Mutating a minibinder against an Algoriphagus response regulator

The target is a response regulator from Algoriphagus.

Target sequence: MGVNIFLLILTNMEFKLSEILIIDDDDAIKFVESKILRKMRFLKPIRFFKNGKEGLDFLRSRPLDPPSSFPRLILLDLHMPVLDGWGFLAEFDKLSDEIKSSYDVIIRTSSIDPEDRNRAINSPRIKDFMVKPLEYDLLLEIFVKHGFV

Starting binder sequence: MTLKEFAIETIINLLEFIENTNMESDEEIQEVVDGLEIDIIIDFMNSKDLYEFGLILKSFKNGGDLKQIAKDLKDYTEKLLEKVEKM

Structure prediction before any mutation:
Amino acid sequence: MGVNIFLLILTNMEFKLSEILIIDDDDAIKFVESKILRKMRFLKPIRFFKNGKEGLDFLRSRPLDPPSSFPRLILLDLHMPVLDGWGFLAEFDKLSDEIKSSYDVIIRTSSIDPEDRNRAINSPRIKDFMVKPLEYDLLLEIFVKHGFV
Amino acid sequence: MTLKEFAIETIINLLEFIENTNMESDEEIQEVVDGLEIDIIIDFMNSKDLYEFGLILKSFKNGGDLKQIAKDLKDYTEKLLEKVEKM
Repeated sequence: MGVNIFLLILTNMEFKLSEILIIDDDDAIKFVESKILRKMRFLKPIRFFKNGKEGLDFLRSRPLDPPSSFPRLILLDLHMPVLDGWGFLAEFDKLSDEIKSSYDVIIRTSSIDPEDRNRAINSPRIKDFMVKPLEYDLLLEIFVKHGFV
Repeated sequence: MTLKEFAIETIINLLEFIENTNMESDEEIQEVVDGLEIDIIIDFMNSKDLYEFGLILKSFKNGGDLKQIAKDLKDYTEKLLEKVEKM
């Protein structure tokens, strides 16, 4: 009897990420993305920040990672109160190189504004751009594309 | 019993609980929320289903109108049963 090979691969995936940070002011999105990541068997820490300022404060307070640590992934929303996604990126760029090199940033947003997409694609800081809400297959595709699995 | 049959039976049991209690208290609402959040049930929810559920949970966490939350949760649970039965 055959075992579903795809299901076995999913249950045995090893993630090359040490942590995921979700920076978004929408608690329903937090719920969705947390459940999708659990379906993928992502068992490392997932942290949620309700705006860019809280995300930045965490980054500034964190001890530096040892060399050779896997990167951390920031899933960044663009439209947030207090400090929006573009404001977050501007402040992120001012952080030390050691902090910045520990993180990969992917934007996912409800915005369909072509200027937001073009700005994201042309930024060397941003690994990818997605439209919310995330789907399991799309998130898995992105993880494979960028070597996070 | 298949995972689909188990999920259907579980959702039916939640609907019976809803009918018997009317979800008049936080504890009764939480019971239905907990039942919908088990992995086997969650596995049948796509991202749009999860978002709709997440909005109900957000209203509950924020101290929203318990009667409206109960109505929304009952309607959600009924719709989920229909969906799973057709899959």

All structures and binding outcomes described here come from computational prediction, not from measurement.

1. Problem: What does mutating I to V at position 42, in the binder's third helix, do? Solution: The mutant scores far below the template, meaning the best design so far, here the starting binder. I42 rests against target K35 and makes a backbone hydrogen bond to target K39. Valine is only one carbon smaller, yet no reliable complex emerges, so packing here may have little margin in this background.

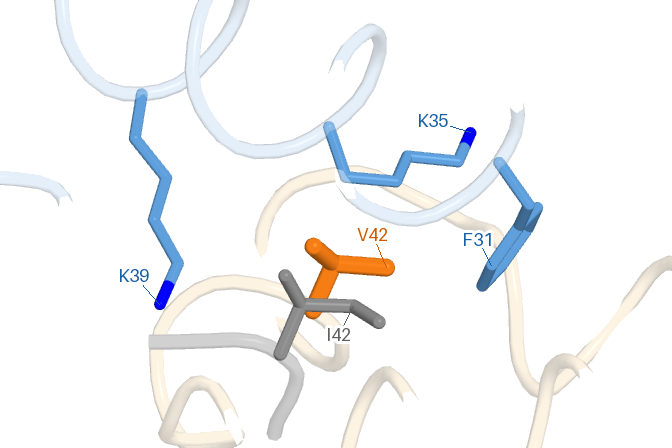
I to V at position 42, with the old side chain gray, the new one orange and target F31, K35 and K39 blue. Only one of the repeated predictions is pictured each time, with dashes for its possible hydrogen bonds; the text counts only contacts that most of the models share.

2. Problem: How does F to N at position 53, in the fourth helix, fare? Solution: It brings a large predicted loss. F53 lies against target F31, whereas the mutant has no dependable placement. A small polar amide is probably a poor substitute for one aromatic ring meeting another.

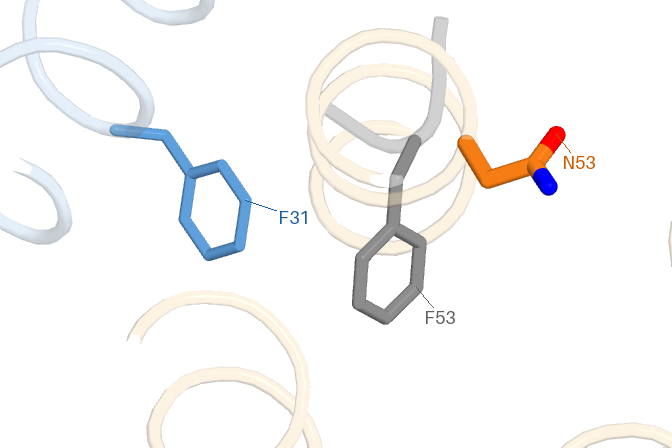
F to N at position 53 beside target F31, overlaid on the template's pose.

3. Problem: What follows from M to D at position 45, in the loop between the third and fourth helices? Solution: This is predicted to be strongly deleterious. M45 makes a backbone hydrogen bond to target K39, and with aspartate the docking becomes uncertain. Aspartate has the same backbone atoms, so its charge or an effect on loop shape may be responsible.

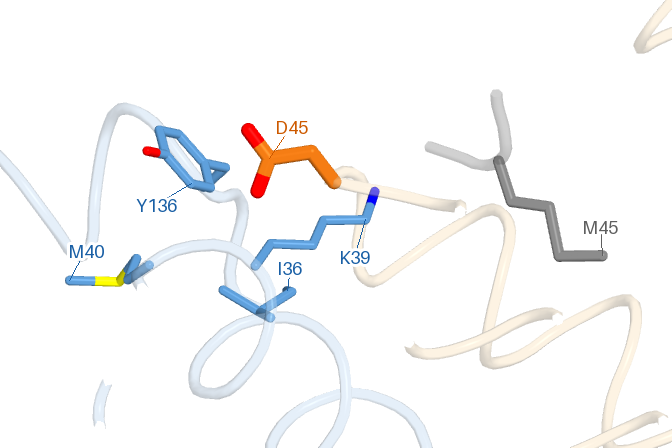
M to D at position 45, overlaid on the template's pose, with target I36, K39, M40 and Y136.

4. Problem: What about I to Y at position 42? Solution: The mutation is expected to hurt greatly. Isoleucine fits against target K35, but the tyrosine mutant finds no convincing position. The larger ring may crowd this spot.

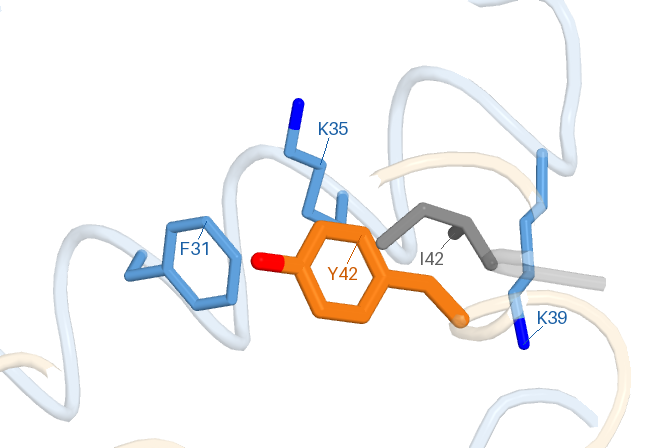
I to Y at position 42, set on the template's pose, with target F31, K35 and K39.

5. Problem: How does L to I at position 55, in the fourth helix, compare? Solution: It scores below the template. L55 touches the small target residue A28, while the mutant's placement is uncertain. The two side chains are equal in size, which points to shape, or to isoleucine's weaker preference for helices.

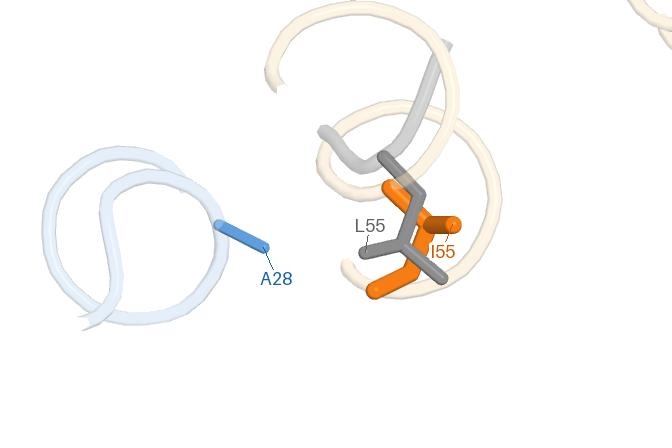
L to I at position 55 beside target A28.

6. Problem: What happens with E to G at position 37, in the third helix? Solution: A large loss is predicted. E37 leans on target F31 and forms a salt bridge with target K35, and the mutant yields no trustworthy complex. Glycine has no side chain for either contact and may also loosen the helix.

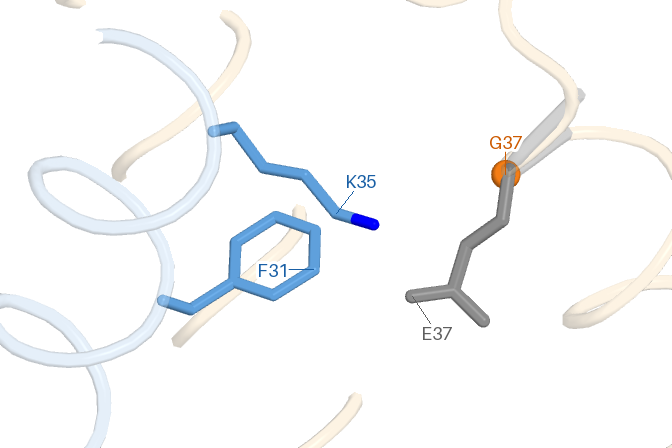
E to G at position 37, overlaid on the template's pose, with target F31 and K35.

7. Problem: And E to Y at position 37? Solution: This mutant scores far below the template. Tyrosine could in principle meet target F31, but it cannot replace the salt bridge to target K35, and no clear binding mode appears. Glutamate's charge or slimmer shape may matter here.

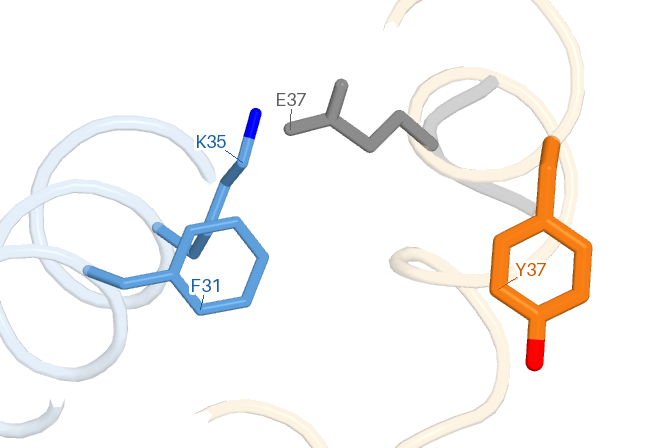
E to Y at position 37, set on the template's pose, with target F31 and K35.

8. Problem: What does M to Y at position 45 do? Solution: It is expected to hurt badly. The loop's backbone hydrogen bond to target K39 gives way to an unresolved interface. One possibility is that the loop cannot house a broad, rigid ring.

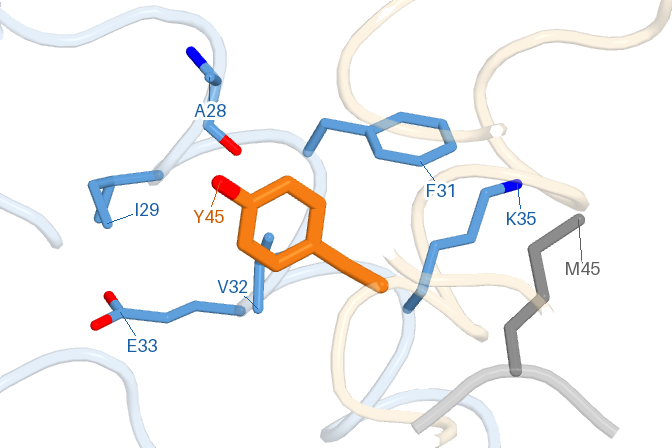
M to Y at position 45, overlaid on the template's pose, with target residues including F31, V32 and K35.

9. Problem: How does S to T at position 47, early in the fourth helix, fare? Solution: It gives a predicted gain, and the mutant becomes the template. S47 touches target E135 and hydrogen bonds to it and to the backbone of target L134. T47 keeps only the packing, and binder Y51 also loses its hydrogen bond to target D26. The added methyl group may improve the fit, but the contacts alone do not explain the gain.

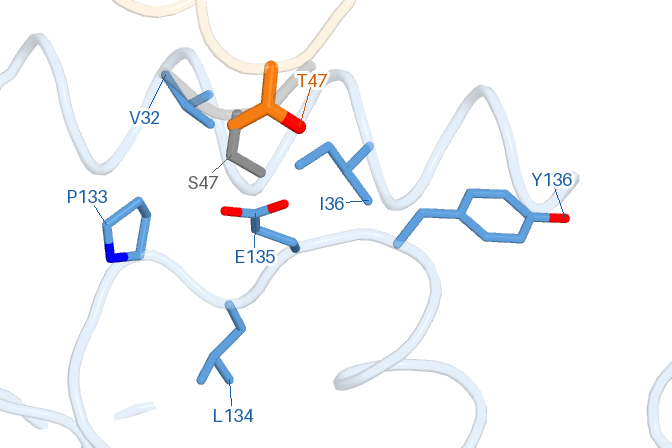
S to T at position 47, with target V32, I36 and P133 through Y136.

10. Problem: What comes of M to L at position 45? Solution: The mutation is predicted to be beneficial and joins T47 in the template. L45 retains the backbone hydrogen bond to target K39. Elsewhere, binder I38 now meets target K35, and binder D39 and D43 form salt bridges with target K35 and R41, respectively. Leucine is nonpolar and nonaromatic like methionine, and may settle the loop so that the third helix engages more fully.

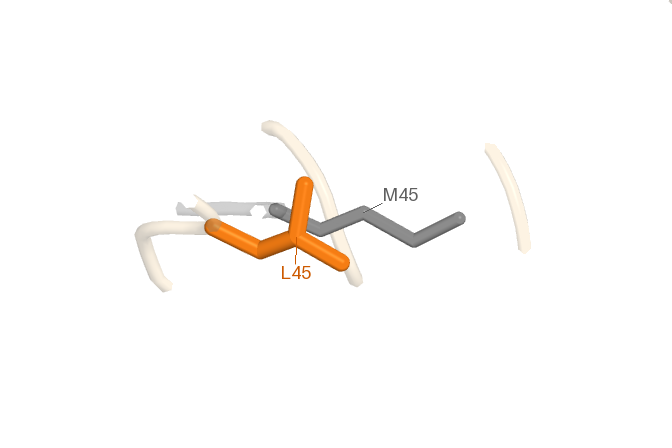
M to L at position 45, with no target residue near enough to be drawn.

11. Problem: What is the joint effect of I to Y at position 38, I to E at position 42 and L to Y at position 57? Solution: The mutant scores far below the template. In the third helix, I38 and I42 lie against target K35, with I42 also reaching target K39, while L57 in the fourth covers target F31. The mutant cannot be placed reliably. Lysine stems and a phenyl ring plausibly suit the original aliphatic side chains, though no single mutation can be blamed.

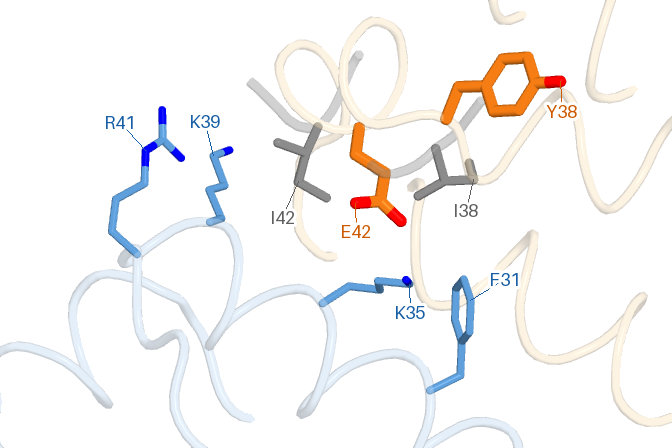
I to E at position 42 and I to Y at position 38, overlaid on the template's pose, with target F31, K35, K39 and R41.

12. Problem: What about Y to M at position 51, G to T at position 54 and K to V at position 58, all in the fourth helix? Solution: Together they bring a large predicted loss. Y51 covers target I29 and V32, G54 grazes target A28 and F31, and K58 pairs with target D26. The mutant's docking is uncertain. Losing the ring, crowding the space at the glycine or removing the charge could each contribute.

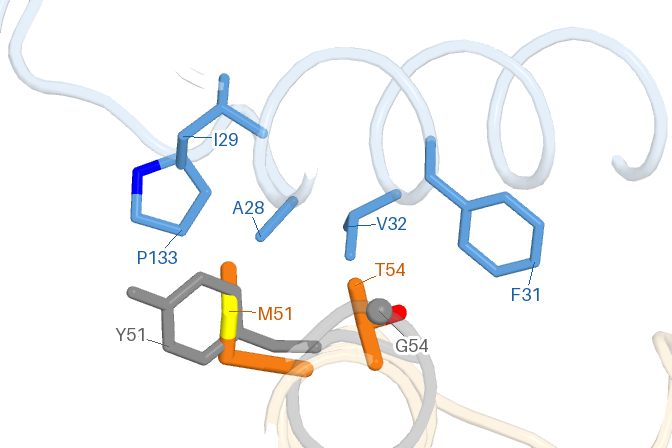
Y to M at position 51 and G to T at position 54, with target A28, I29, F31, V32 and P133.

13. Problem: How do D to L at position 39, in the third helix, and L to M at position 50 and K to M at position 58, in the fourth, fare together? Solution: The set is predicted to be strongly deleterious. L39 gives up the salt bridge to target K35 and has no lasting contact, while position 50 shifts from target K35 to V32. M58 trades the salt bridge to target D26 for packing against target D27 and F31. Binder I38 and I42 lose their packing, although binder I40 reaches target F31 and K35, and binder D43 pairs with target K39. The new contacts apparently do not make up for those lost.

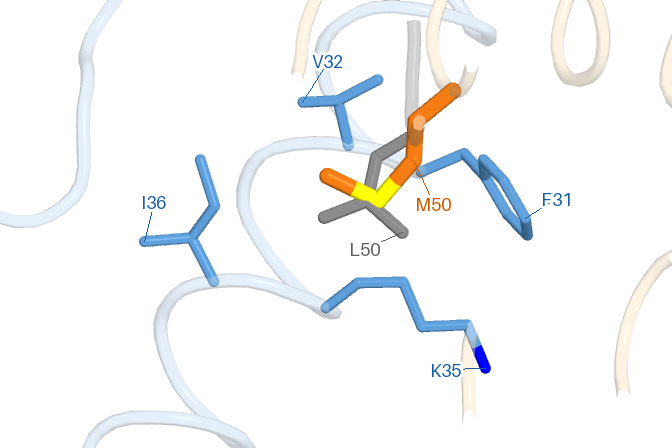
L to M at position 50, with target F31, V32, K35 and I36.

14. Problem: What results from D to Y at position 39, N to Y at position 46 and T to V at position 47? Solution: The combination is expected to hurt greatly. In the template, D39 pairs with target K35, loop residue N46 brushes target K39, and T47 sits against target I36 and E135. No dependable complex is found for the mutant. The lost charge, the added bulk and the missing threonine hydroxyl are all possible causes.

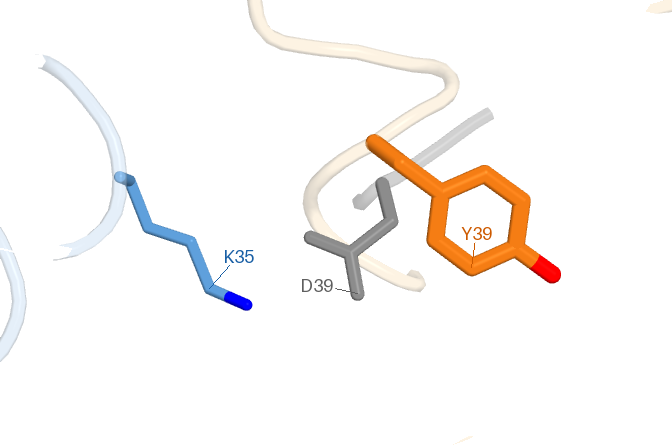
D to Y at position 39 beside target K35, set on the template's pose.

15. Problem: What happens with T to N at position 21, T to S at position 47 and G to A at position 54? Solution: A large loss is predicted. T21, in the first helix, makes no lasting target contact, T47 meets target I36 and E135, and G54 skims target A28 and F31. The mutant's interface is unresolved. Serine undoes an earlier gain and alanine may crowd a close approach, but their effects cannot be separated from that of N21.

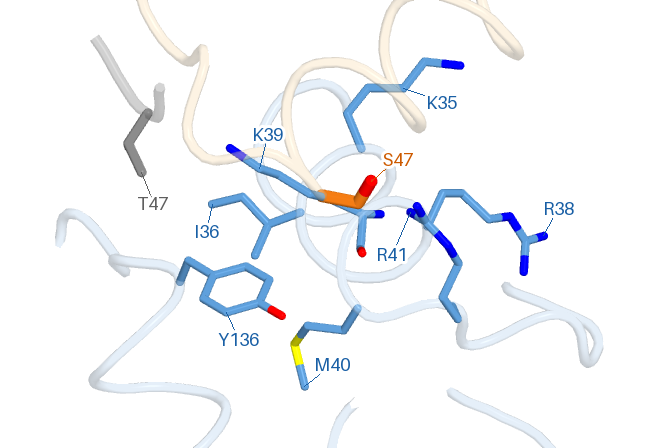
T to S at position 47, overlaid on the template's pose, with target residues including I36, K39 and Y136.

16. Problem: How does I to Y at position 42 fare now that the template carries L45 and T47? Solution: It again scores far below the template. I42 nestles against target K35 and K39, and tyrosine leaves no credible docking. The same result in both backgrounds suggests that the ring is too bulky here.

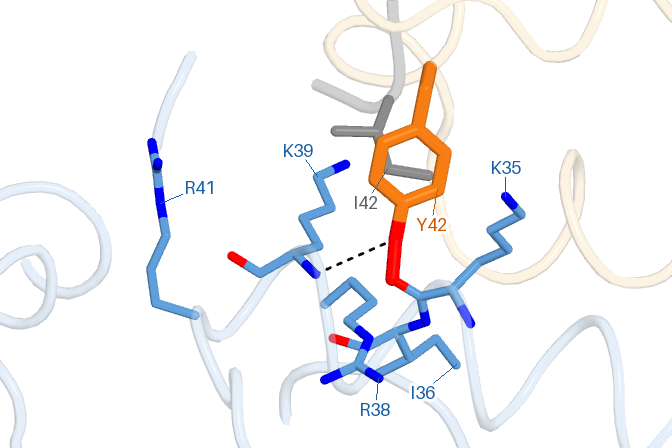
I to Y at position 42, with target K35, I36, R38, K39 and R41.

17. Problem: What does L to A at position 55 do? Solution: It is predicted to be deleterious. Alanine hardly reaches target A28, against which leucine rests. Binder Y51 gains contact with target P133 and a hydrogen bond to the backbone of target L134, and binder K58 gains packing against target D26, seemingly without compensating. Given the isoleucine result, both leucine's reach and its shape appear useful.

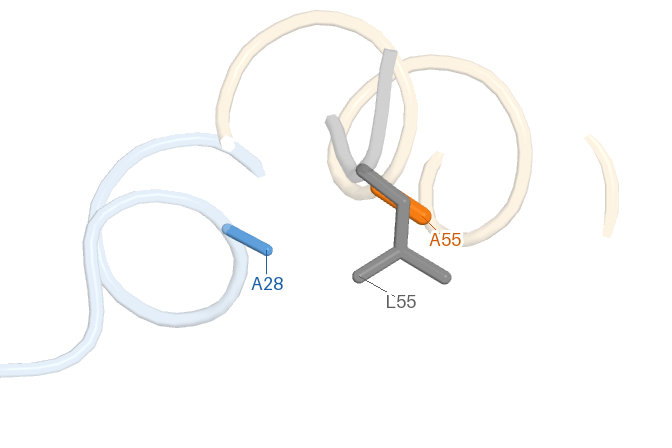
L to A at position 55 beside target A28.

18. Problem: What is the joint effect of L to N at position 36, I to V at position 42 and L to K at position 66? Solution: The mutant scores above the template and replaces it. Positions 36 and 66, in the third and fifth helices, have no persistent target contact before or after. V42 keeps isoleucine's packing against target K35 and K39. Binder I38 gains packing against target F31, as does binder K58 against target D26, while binder K61 loses its salt bridge to target D27. Valine alone brings a large predicted loss in the starting binder, so its effect seems to depend on context, and no single mutation can take the credit.

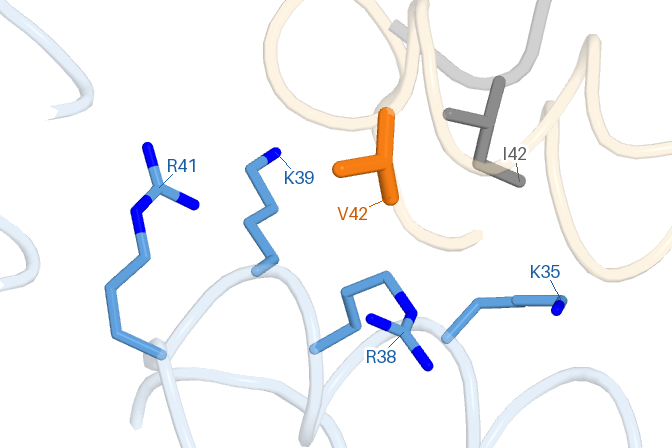
I to V at position 42, with target K35, R38, K39 and R41.

The best design overall is mutant 18, which scores far above the start and has a confidently predicted interface. It carries N36, V42, L45, T47 and K66.

Final binder sequence: MTLKEFAIETIINLLEFIENTNMESDEEIQEVVDGNEIDIIVDFLNTKDLYEFGLILKSFKNGGDKKQIAKDLKDYTEKLLEKVEKM

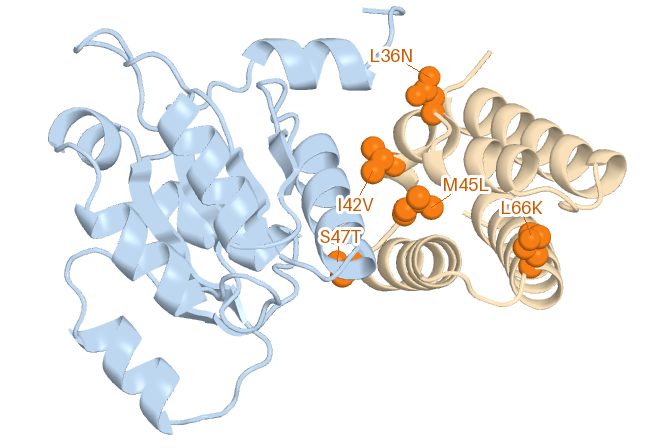
The whole final complex, with the target pale blue, the binder pale orange and side chains that differ from the start as orange spheres.

For this target, the predictions favor a largely nonpolar face on the binder's third and fourth helices. Binder I38, F53 and L57 gather around target F31, and binder Y51 covers target A28, I29 and V32. Aliphatic side chains at binder positions 38, 42 and 50 lie along target K35. Complementary charges border this patch: binder D39 pairs with target K35 and R38, binder D43 with target R41, and binder K58 with target D26.

Single mutations support leucine at binder positions 45 and 55, threonine at 47 and phenylalanine at 53. They also support glutamate at 37 in the starting binder, although it is not among the final contacts. Position 42 suits isoleucine, or valine in the final background. The other preferences, including glycine at 54, rest on modelled contacts or combined mutations and are less certain. The predictions disfavor tyrosine at 37, 42 or 45, glycine at 37, aspartate at 45, asparagine at 53, isoleucine or alanine at 55, and combinations that strip the charges from 39 or 58.